A tyrosine on a short helix marked this site on the FaeA-like protein from Serratia marcescens. Its ring offered a surface to pack against, its hydroxyl could form hydrogen bonds, and arginines stood close by.

Target sequence: MALREMHSALVELSHNEKRKVEGEKQETWPGTRELAEQCDVDIYRARALLLKLVEQKLARKSEKRFHKSLRWLAINTRN

Starting design, an 86-residue minibinder: NLLSEAEQDRLADEAVAEARRAKAGASSRERQELREVMASFGFVPDPSASPRENAKRFYRAIMEQDPEADPVDSIIFAAKTIVYLQ

The predicted pose of the binder on its target:
């Protein structure tokens, strides 16, 4: 249940109009704190859930931190 | 913005004591979630080290990988995790 909720939040934030136009710029991707706030979980749990989504090929993790935070992007097969 | 050694000691001891009081109410699911979070940081507790020392070590691993995390929240979370998983 928590994992589905995190995936849904990431999909929603990944499809933001600004991020669609600049999707290849990893610094514009949703950050861990933003996703944690949307799912009402602490940042430690959010990070763990996001890493699980990466393992399941449902999310990408940024190659480096931007503004001291890892960034995340949904892998959406319907795109 | 790391905590000083003295702050780490004080906060870790306080958080360990609080976690010991709260531990009996923790569910199997909560313990498993903490185990997964700890593993996601690549941290393995040293069974020969005190709960304070393991909490300080986990706190440092958190701050190294997520410098945006609040240091006070991180050492409290680290102590809770160490104690709940004993």
């Amino acid at each position: 249940m928590a994992l589905r909720e995190m995936h849904s939040a990431l999909v929603e934030l990944s499809h933001n109009e600004k991020r669609k136009v600049e999707g290849e710029k990893q610094e514009t991707w949703p950050g861990t704190r933003e996703l944690a706030e949307q799912c009402d979980v602490d940042i430690y749990r959010a990070r763990a859930l996001l890493l699980k989504l990466v393992e399941q090929k449902l999310a990408r993790k940024s190659e480096k931190r931007f503004h001291k935070s890892l960034r995340w992007l949904a892998i959406n097969t319907r795109n | 913005n790391l905590l000083s050694e003295a702050e780490q000691d004080r906060l870790a001891d306080e958080a360990v004591a609080e976690a010991r009081r709260a531990k009996a109410g923790a569910s199997s699911r909560e313990r498993q979630e903490l185990r997964e979070v700890m593993a996601s940081f690549g941290f393995v507790p040293d069974p020969s080290a005190s709960p304070r020392e393991n909490a300080k070590r986990f706190y440092r691993a958190i701050m190294e990988q997520d410098p945006e995390a609040d240091p006070v929240d991180s050492i409290i979370f680290a102590a809770k995790t160490i104690v709940y998983l004993q």

Nothing here was measured: the structures were predicted, and the effect of each substitution was inferred from how the modelled interface scored.

The tyrosine was the target's Tyr44. Around it lay the binder's Val37 and Phe41 from helix 2, Ile62 from helix 3, Ala69 from the following loop, and Ser74 and Phe77 from helix 4. Each candidate was made from the best design so far and compared with it.

The first candidate, E68R, scored below the starting design. The binder's Glu68 had formed a salt bridge and a backbone hydrogen bond with the target's Arg33 and rested against its Ser69. With arginine there, no reliable pose emerged, plausibly because a positive charge now faced a basic patch.

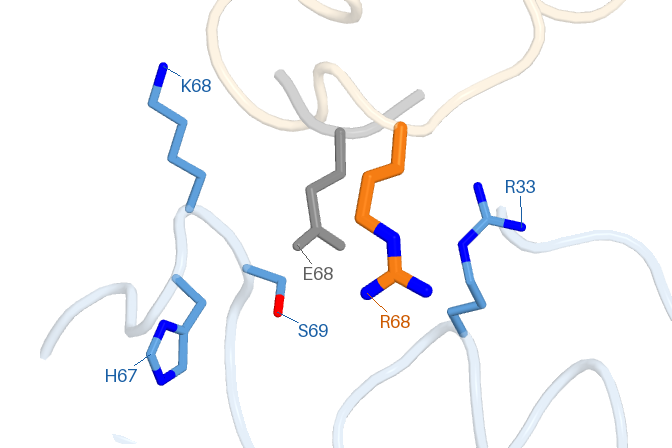
E68R near the target's Arg33, Lys68 and Ser69, with the old side chain in gray, the new one in orange and target residues in blue. Here and below, any dashes link polar atoms that lie close in one sampled model; the text follows the consensus of the predictions, so the two can differ.

With F41L and D73I together, computed binding fell sharply. The binder's Phe41 had packed against the target's Tyr44 and Arg47, while its Asp73 only grazed Tyr44. The complex became uncertain, and the blame could not be divided between the substitutions.

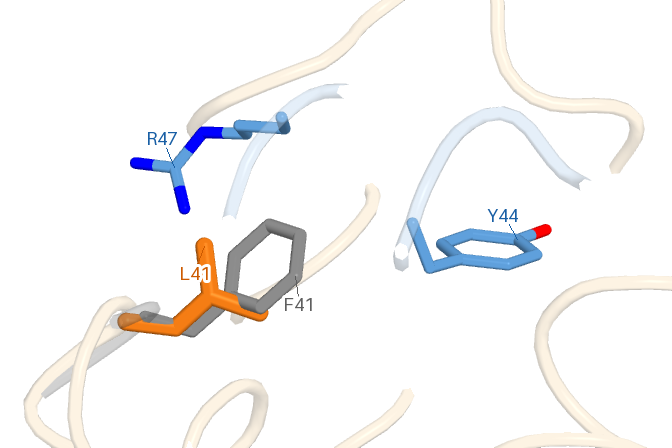
F41L beside the target's Tyr44 and Arg47, with the variant laid onto the earlier pose.

S74F scored far below the starting design. The binder's Ser74 had hydrogen-bonded to the target's Tyr44. Phenylalanine has no hydroxyl and needs much more room, either of which might explain why no dependable pose was found.

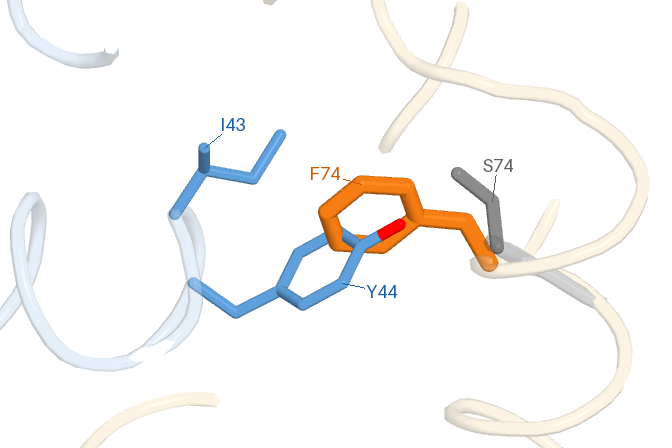
S74F near the target's Ile43 and Tyr44, with the variant laid onto the earlier pose.

F77D sent computed binding steeply down. The binder's Phe77 had lain against the target's Tyr44, and the variant could not be placed with confidence. A short, charged side chain was probably a poor replacement for that broad nonpolar surface.

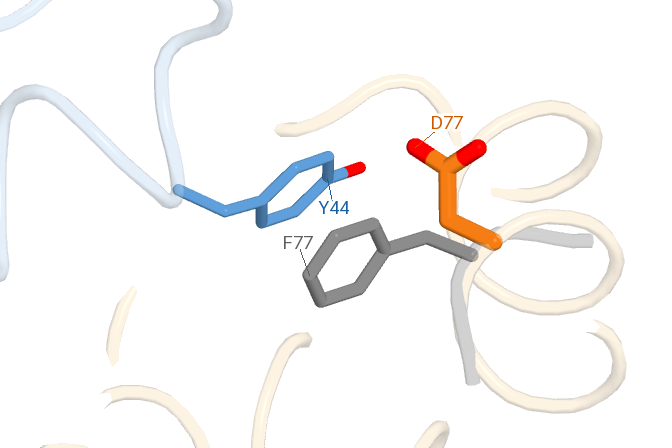
F77D and the target's Tyr44, with the variant laid onto the earlier pose.

The candidate carrying S74E scored far lower, again without a trustworthy pose. Glutamate can accept hydrogen bonds, but it is longer than serine and charged. Polarity alone therefore seemed insufficient beside the target's Tyr44.

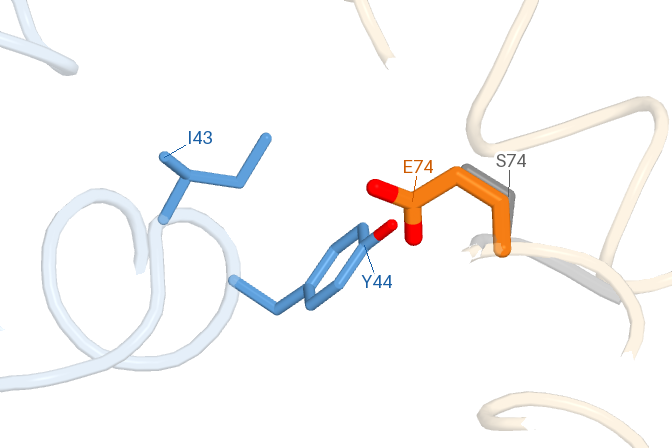
S74E near the target's Ile43 and Tyr44, with the variant laid onto the earlier pose.

D70N raised computed binding greatly and became the best design so far. This binder loop residue only brushed the target's Tyr44, whether as aspartate or asparagine. Elsewhere, the target's Arg45 gained a salt bridge from the binder's Glu30 and packing from its Val37. Removing a charge may have helped the binder settle, but the position's own contacts did not explain the gain.

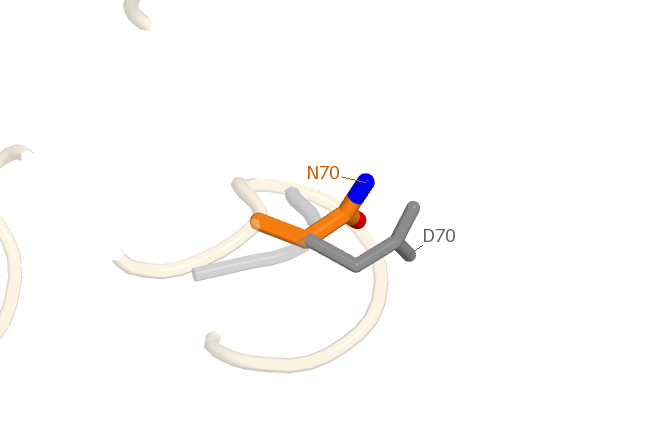
D70N, with no target residue close enough to be drawn.

E30Y, made on this new background, scored below it. The binder's Glu30 had paired with the target's Arg45, whereas tyrosine found no lasting contact. The binder's Glu36 formed a salt bridge with Arg45 instead, apparently without making up the difference.

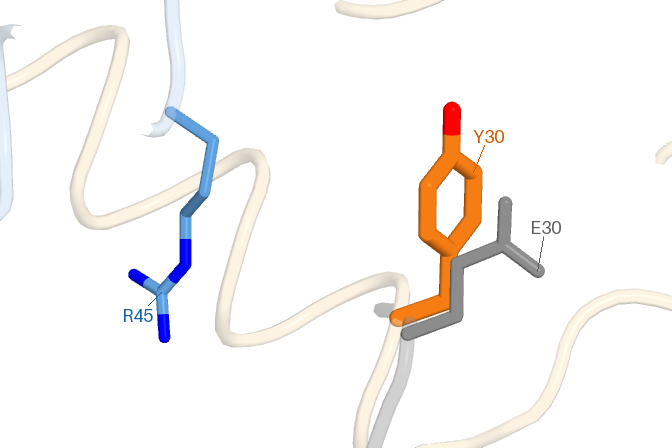
E30Y and the target's Arg45.

Computed binding went down when E33W and L34Y were combined. The binder's Glu33 had formed a salt bridge with the target's Arg45, and tryptophan merely packed against it. Binder position 34 went from grazing Arg45 to no persistent contact, and the salt bridge from Glu30 also disappeared. Lost charge pairing was a plausible cause, though neither substitution was tested alone.

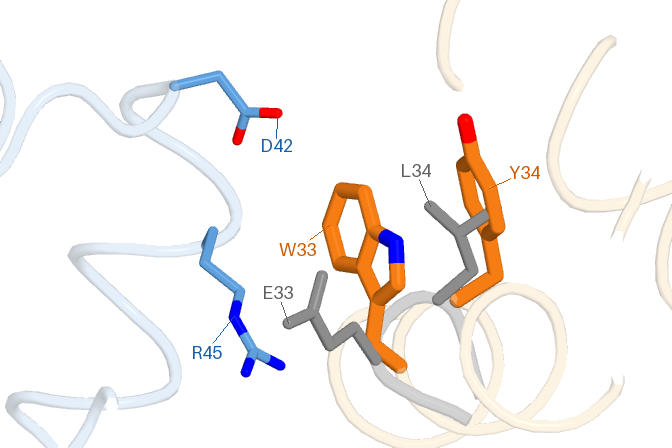
E33W and L34Y near the target's Asp42 and Arg45.

S40A scored below the best design so far. The binder's Ser40, in helix 2, had hydrogen-bonded to the target's Arg47 and packed against its Ala48. Alanine kept the packing but lost the bond, suggesting that the hydroxyl mattered.

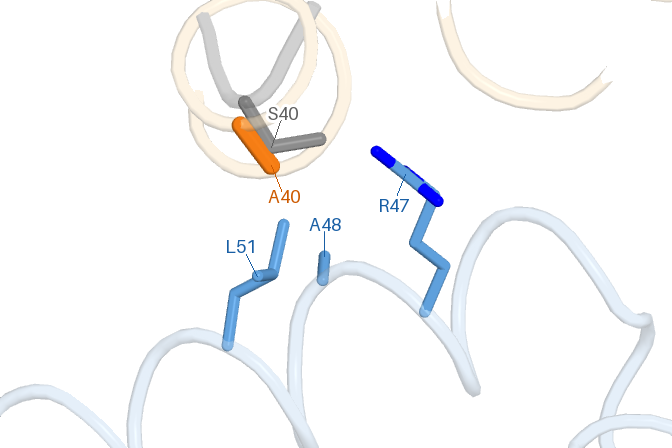
S40A among the target's Arg47, Ala48 and Leu51.

Under F77E, computed binding dropped a long way. The binder's ring against the target's Tyr44 was gone, and no convincing pose remained. Glutamate's extra length over aspartate evidently did not make an acid acceptable here.

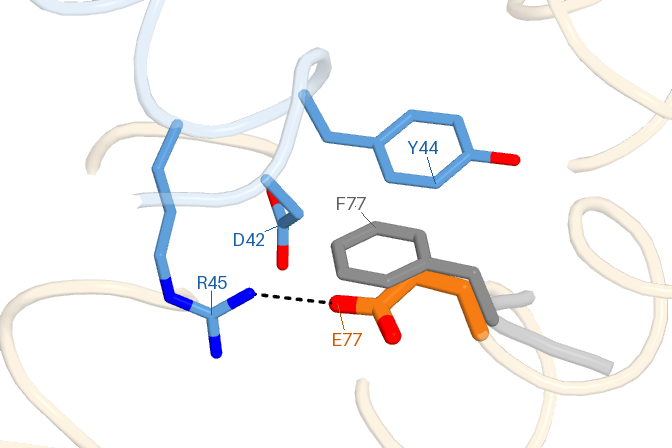
F77E near the target's Asp42, Tyr44 and Arg45.

S74V scored far below the best design so far. The binder's Ser74 had both packed against and hydrogen-bonded to the target's Tyr44, while valine left the pose in doubt. Even a modest, branched side chain was unsuitable, which pointed to a need for serine's small size, its hydroxyl, or both.

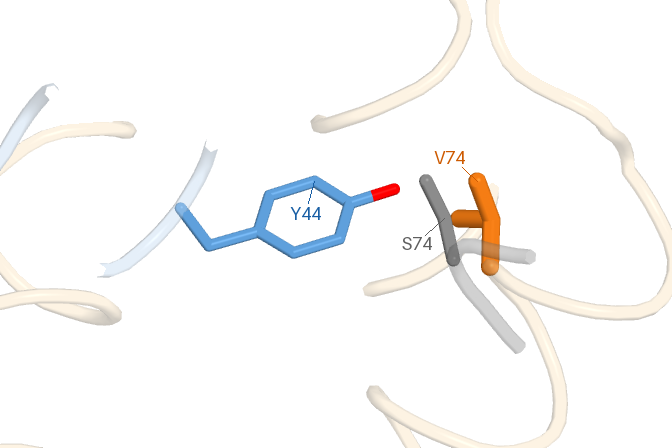
S74V and the target's Tyr44.

F41I brought a large fall in computed binding. In this background the binder's Phe41 had packed against the target's Arg47, and isoleucine gave no reliable complex. A flat ring may suit an arginine side chain better than a branched aliphatic group does, or it may support the binder's own fold.

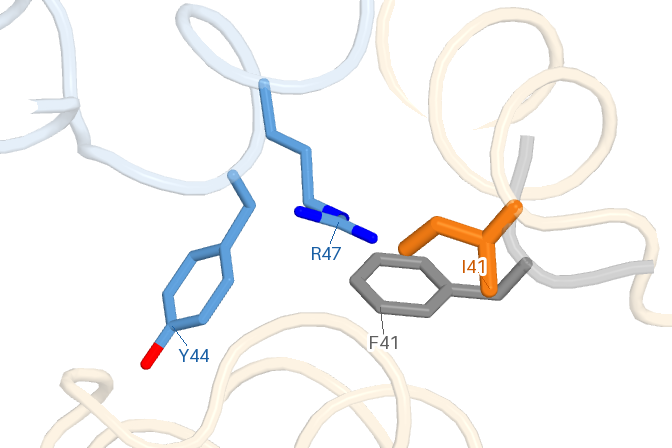
F41I beside the target's Tyr44 and Arg47.

The candidate with E68L scored much lower. The binder's Glu68 had been packing against the target's Lys68 and Ser69 and hydrogen-bonding to Ser69. Leucine lay against the target's Arg65 and Lys68 without that bond. The binder's Ile62 also lost the target's Tyr44, and its Pro67 lost Arg65. Together with E68R, this suggested that an acidic hydrogen-bond acceptor helped position the loop.

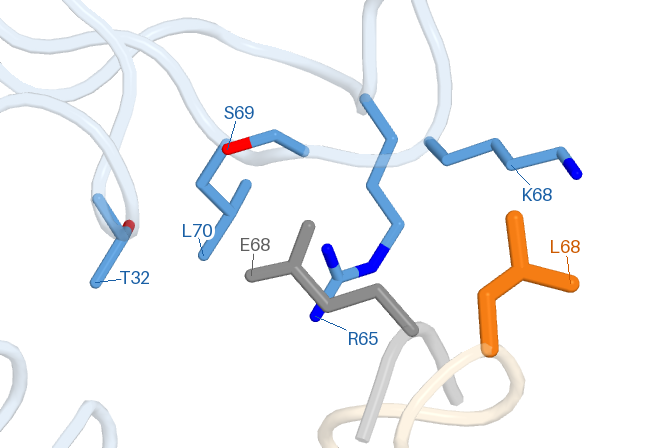
E68L near the target's Arg65, Lys68, Ser69 and Leu70.

S40D drove computed binding far down. In place of serine's contacts with the target's Arg47 and Ala48, aspartate formed salt bridges with Arg47 and Lys61 and packed against Leu51. The binder's helix 2 appeared to shift: Val37 left the target's Tyr44 and Arg45 for Ala48, Glu30 lost its salt bridge, and Glu36 approached the target's like-charged Glu55. The new charge pairs probably cost more than they contributed.

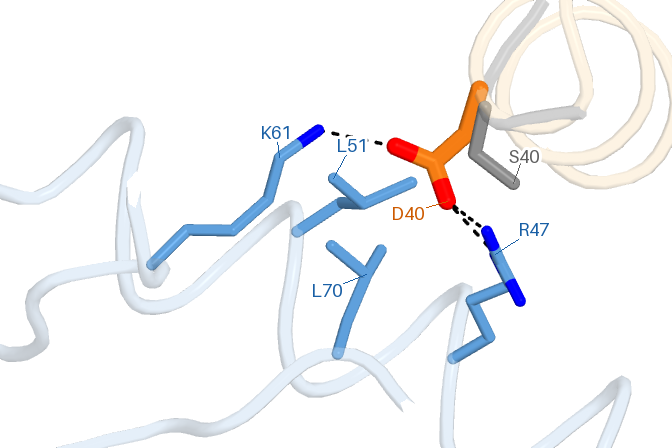
S40D near the target's Arg47, Leu51 and Lys61, with the old binder laid onto the new pose.

F77A scored far below the best design so far. Alanine still touched the target's Tyr44, and the binder's Glu33 gained packing against Arg45. However, the binder's Ile62, Pro67 and Glu30 lost their contacts with the target's Tyr44, Arg65 and Arg45, respectively. Being nonpolar was apparently not enough without a ring's bulk.

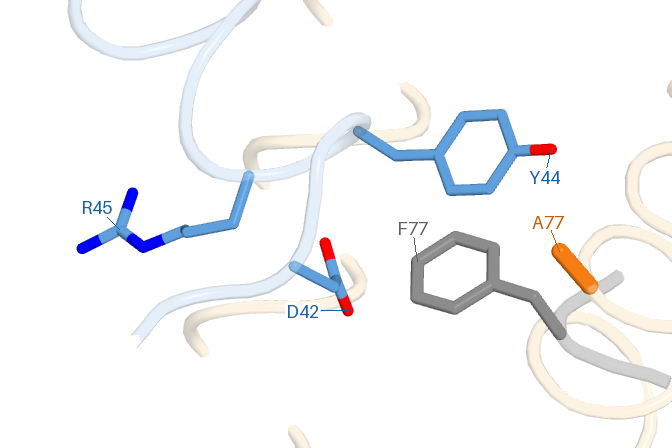
F77A near the target's Asp42, Tyr44 and Arg45.

Computed binding fell heavily with I62L. Both isomers at this helix 3 position packed against the target's Tyr44, and the only loss was the salt bridge from the binder's Glu30 to the target's Arg45. Side-chain shape may have mattered, but the contacts did not account for so large a drop.

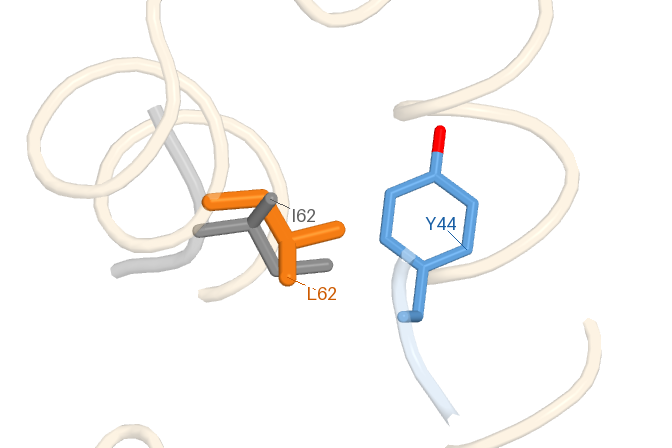
I62L and the target's Tyr44.

F77Y scored above the D70N design and was carried forward. Tyrosine preserved the ring packing against the target's Tyr44, which the binder's Ala69 now joined. At the target's Arg45, the binder's Glu36 gained a salt bridge, while Glu30 and Glu33 lost theirs and Glu33 packed against it instead. Keeping a ring probably made the substitution tolerable, but the added hydroxyl made no identified bond to explain the gain.

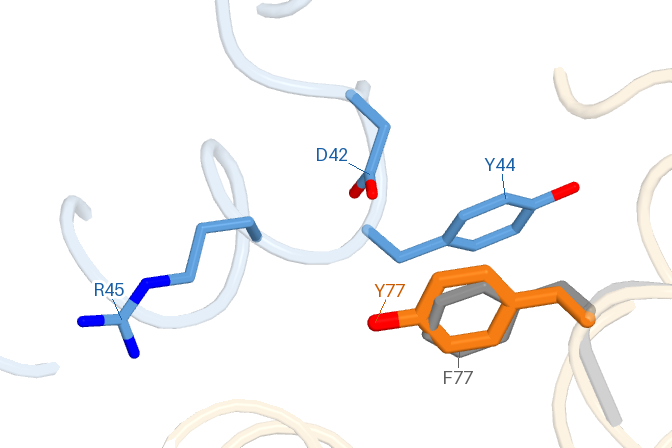
F77Y near the target's Asp42, Tyr44 and Arg45.

Adding A61V and D66L moved computed binding up, and both were kept. Binder position 61 had no regular target contact before or after. The binder's Asp66 had packed against the target's Arg47 and formed a salt bridge with its Arg65. Leucine gave up that bridge but packed against Ile43, Tyr44 and Arg47, and the binder's Pro67 gained contact with the target's Lys68. Broader nonpolar packing was a plausible explanation, though neither substitution could be credited alone.

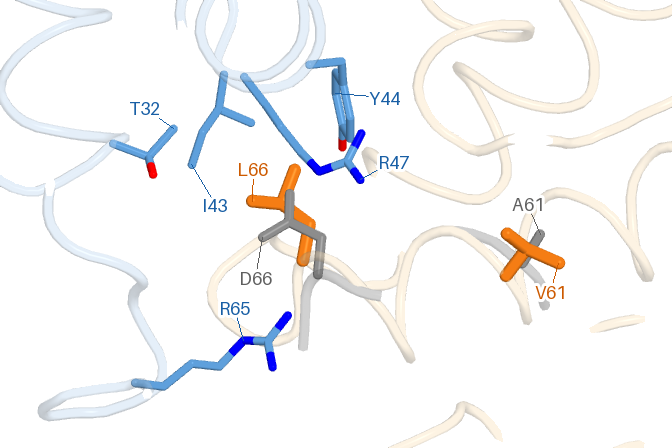
D66L and A61V, shown with the target's Ile43, Tyr44, Arg47 and Arg65.

The best design overall thus carried A61V, D66L, D70N and F77Y. It scored far above the start, with a confidently predicted interface.

Final design: NLLSEAEQDRLADEAVAEARRAKAGASSRERQELREVMASFGFVPDPSASPRENAKRFYRVIMEQLPEANPVDSIIYAAKTIVYLQ

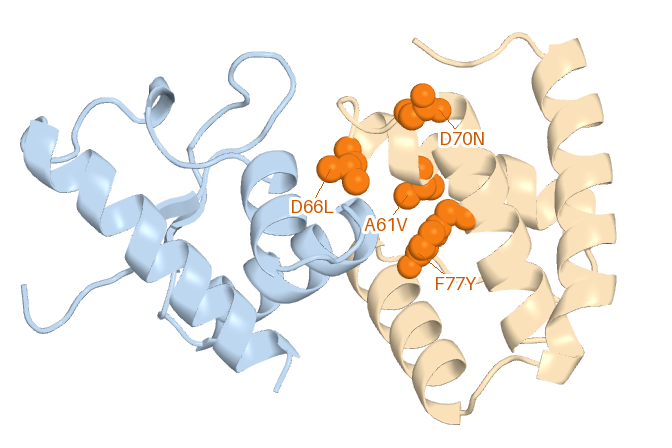
The final complex, with the target in pale blue, the binder in pale orange and the side chains that differ from the start as orange spheres.

The predictions favored a binder that enclosed the target's Tyr44 with closely fitted side chains: an aromatic ring at 77, preferably tyrosine, a small hydrogen-bonding serine at 74, and isoleucine at 62, supported by Val37 and Ala69. Leucine at 66 extended this packing, although it was favored only in combination with valine at 61. Against the target's Arg47, the predictions preferred phenylalanine at binder position 41 and serine at 40. They also favored glutamate at 68 facing the target's basic loop, acidic residues on helix 2 near its Arg45, and neutral asparagine over aspartate at binder position 70.

The changes to avoid, by these predictions, were enlarging the binder's Ser74, removing the rings at 41 or 77, swapping Ile62 for leucine, and making position 68 basic or nonpolar. Adding an acid at 40, 74 or 77 was also disfavored, despite the target's many nearby positive charges.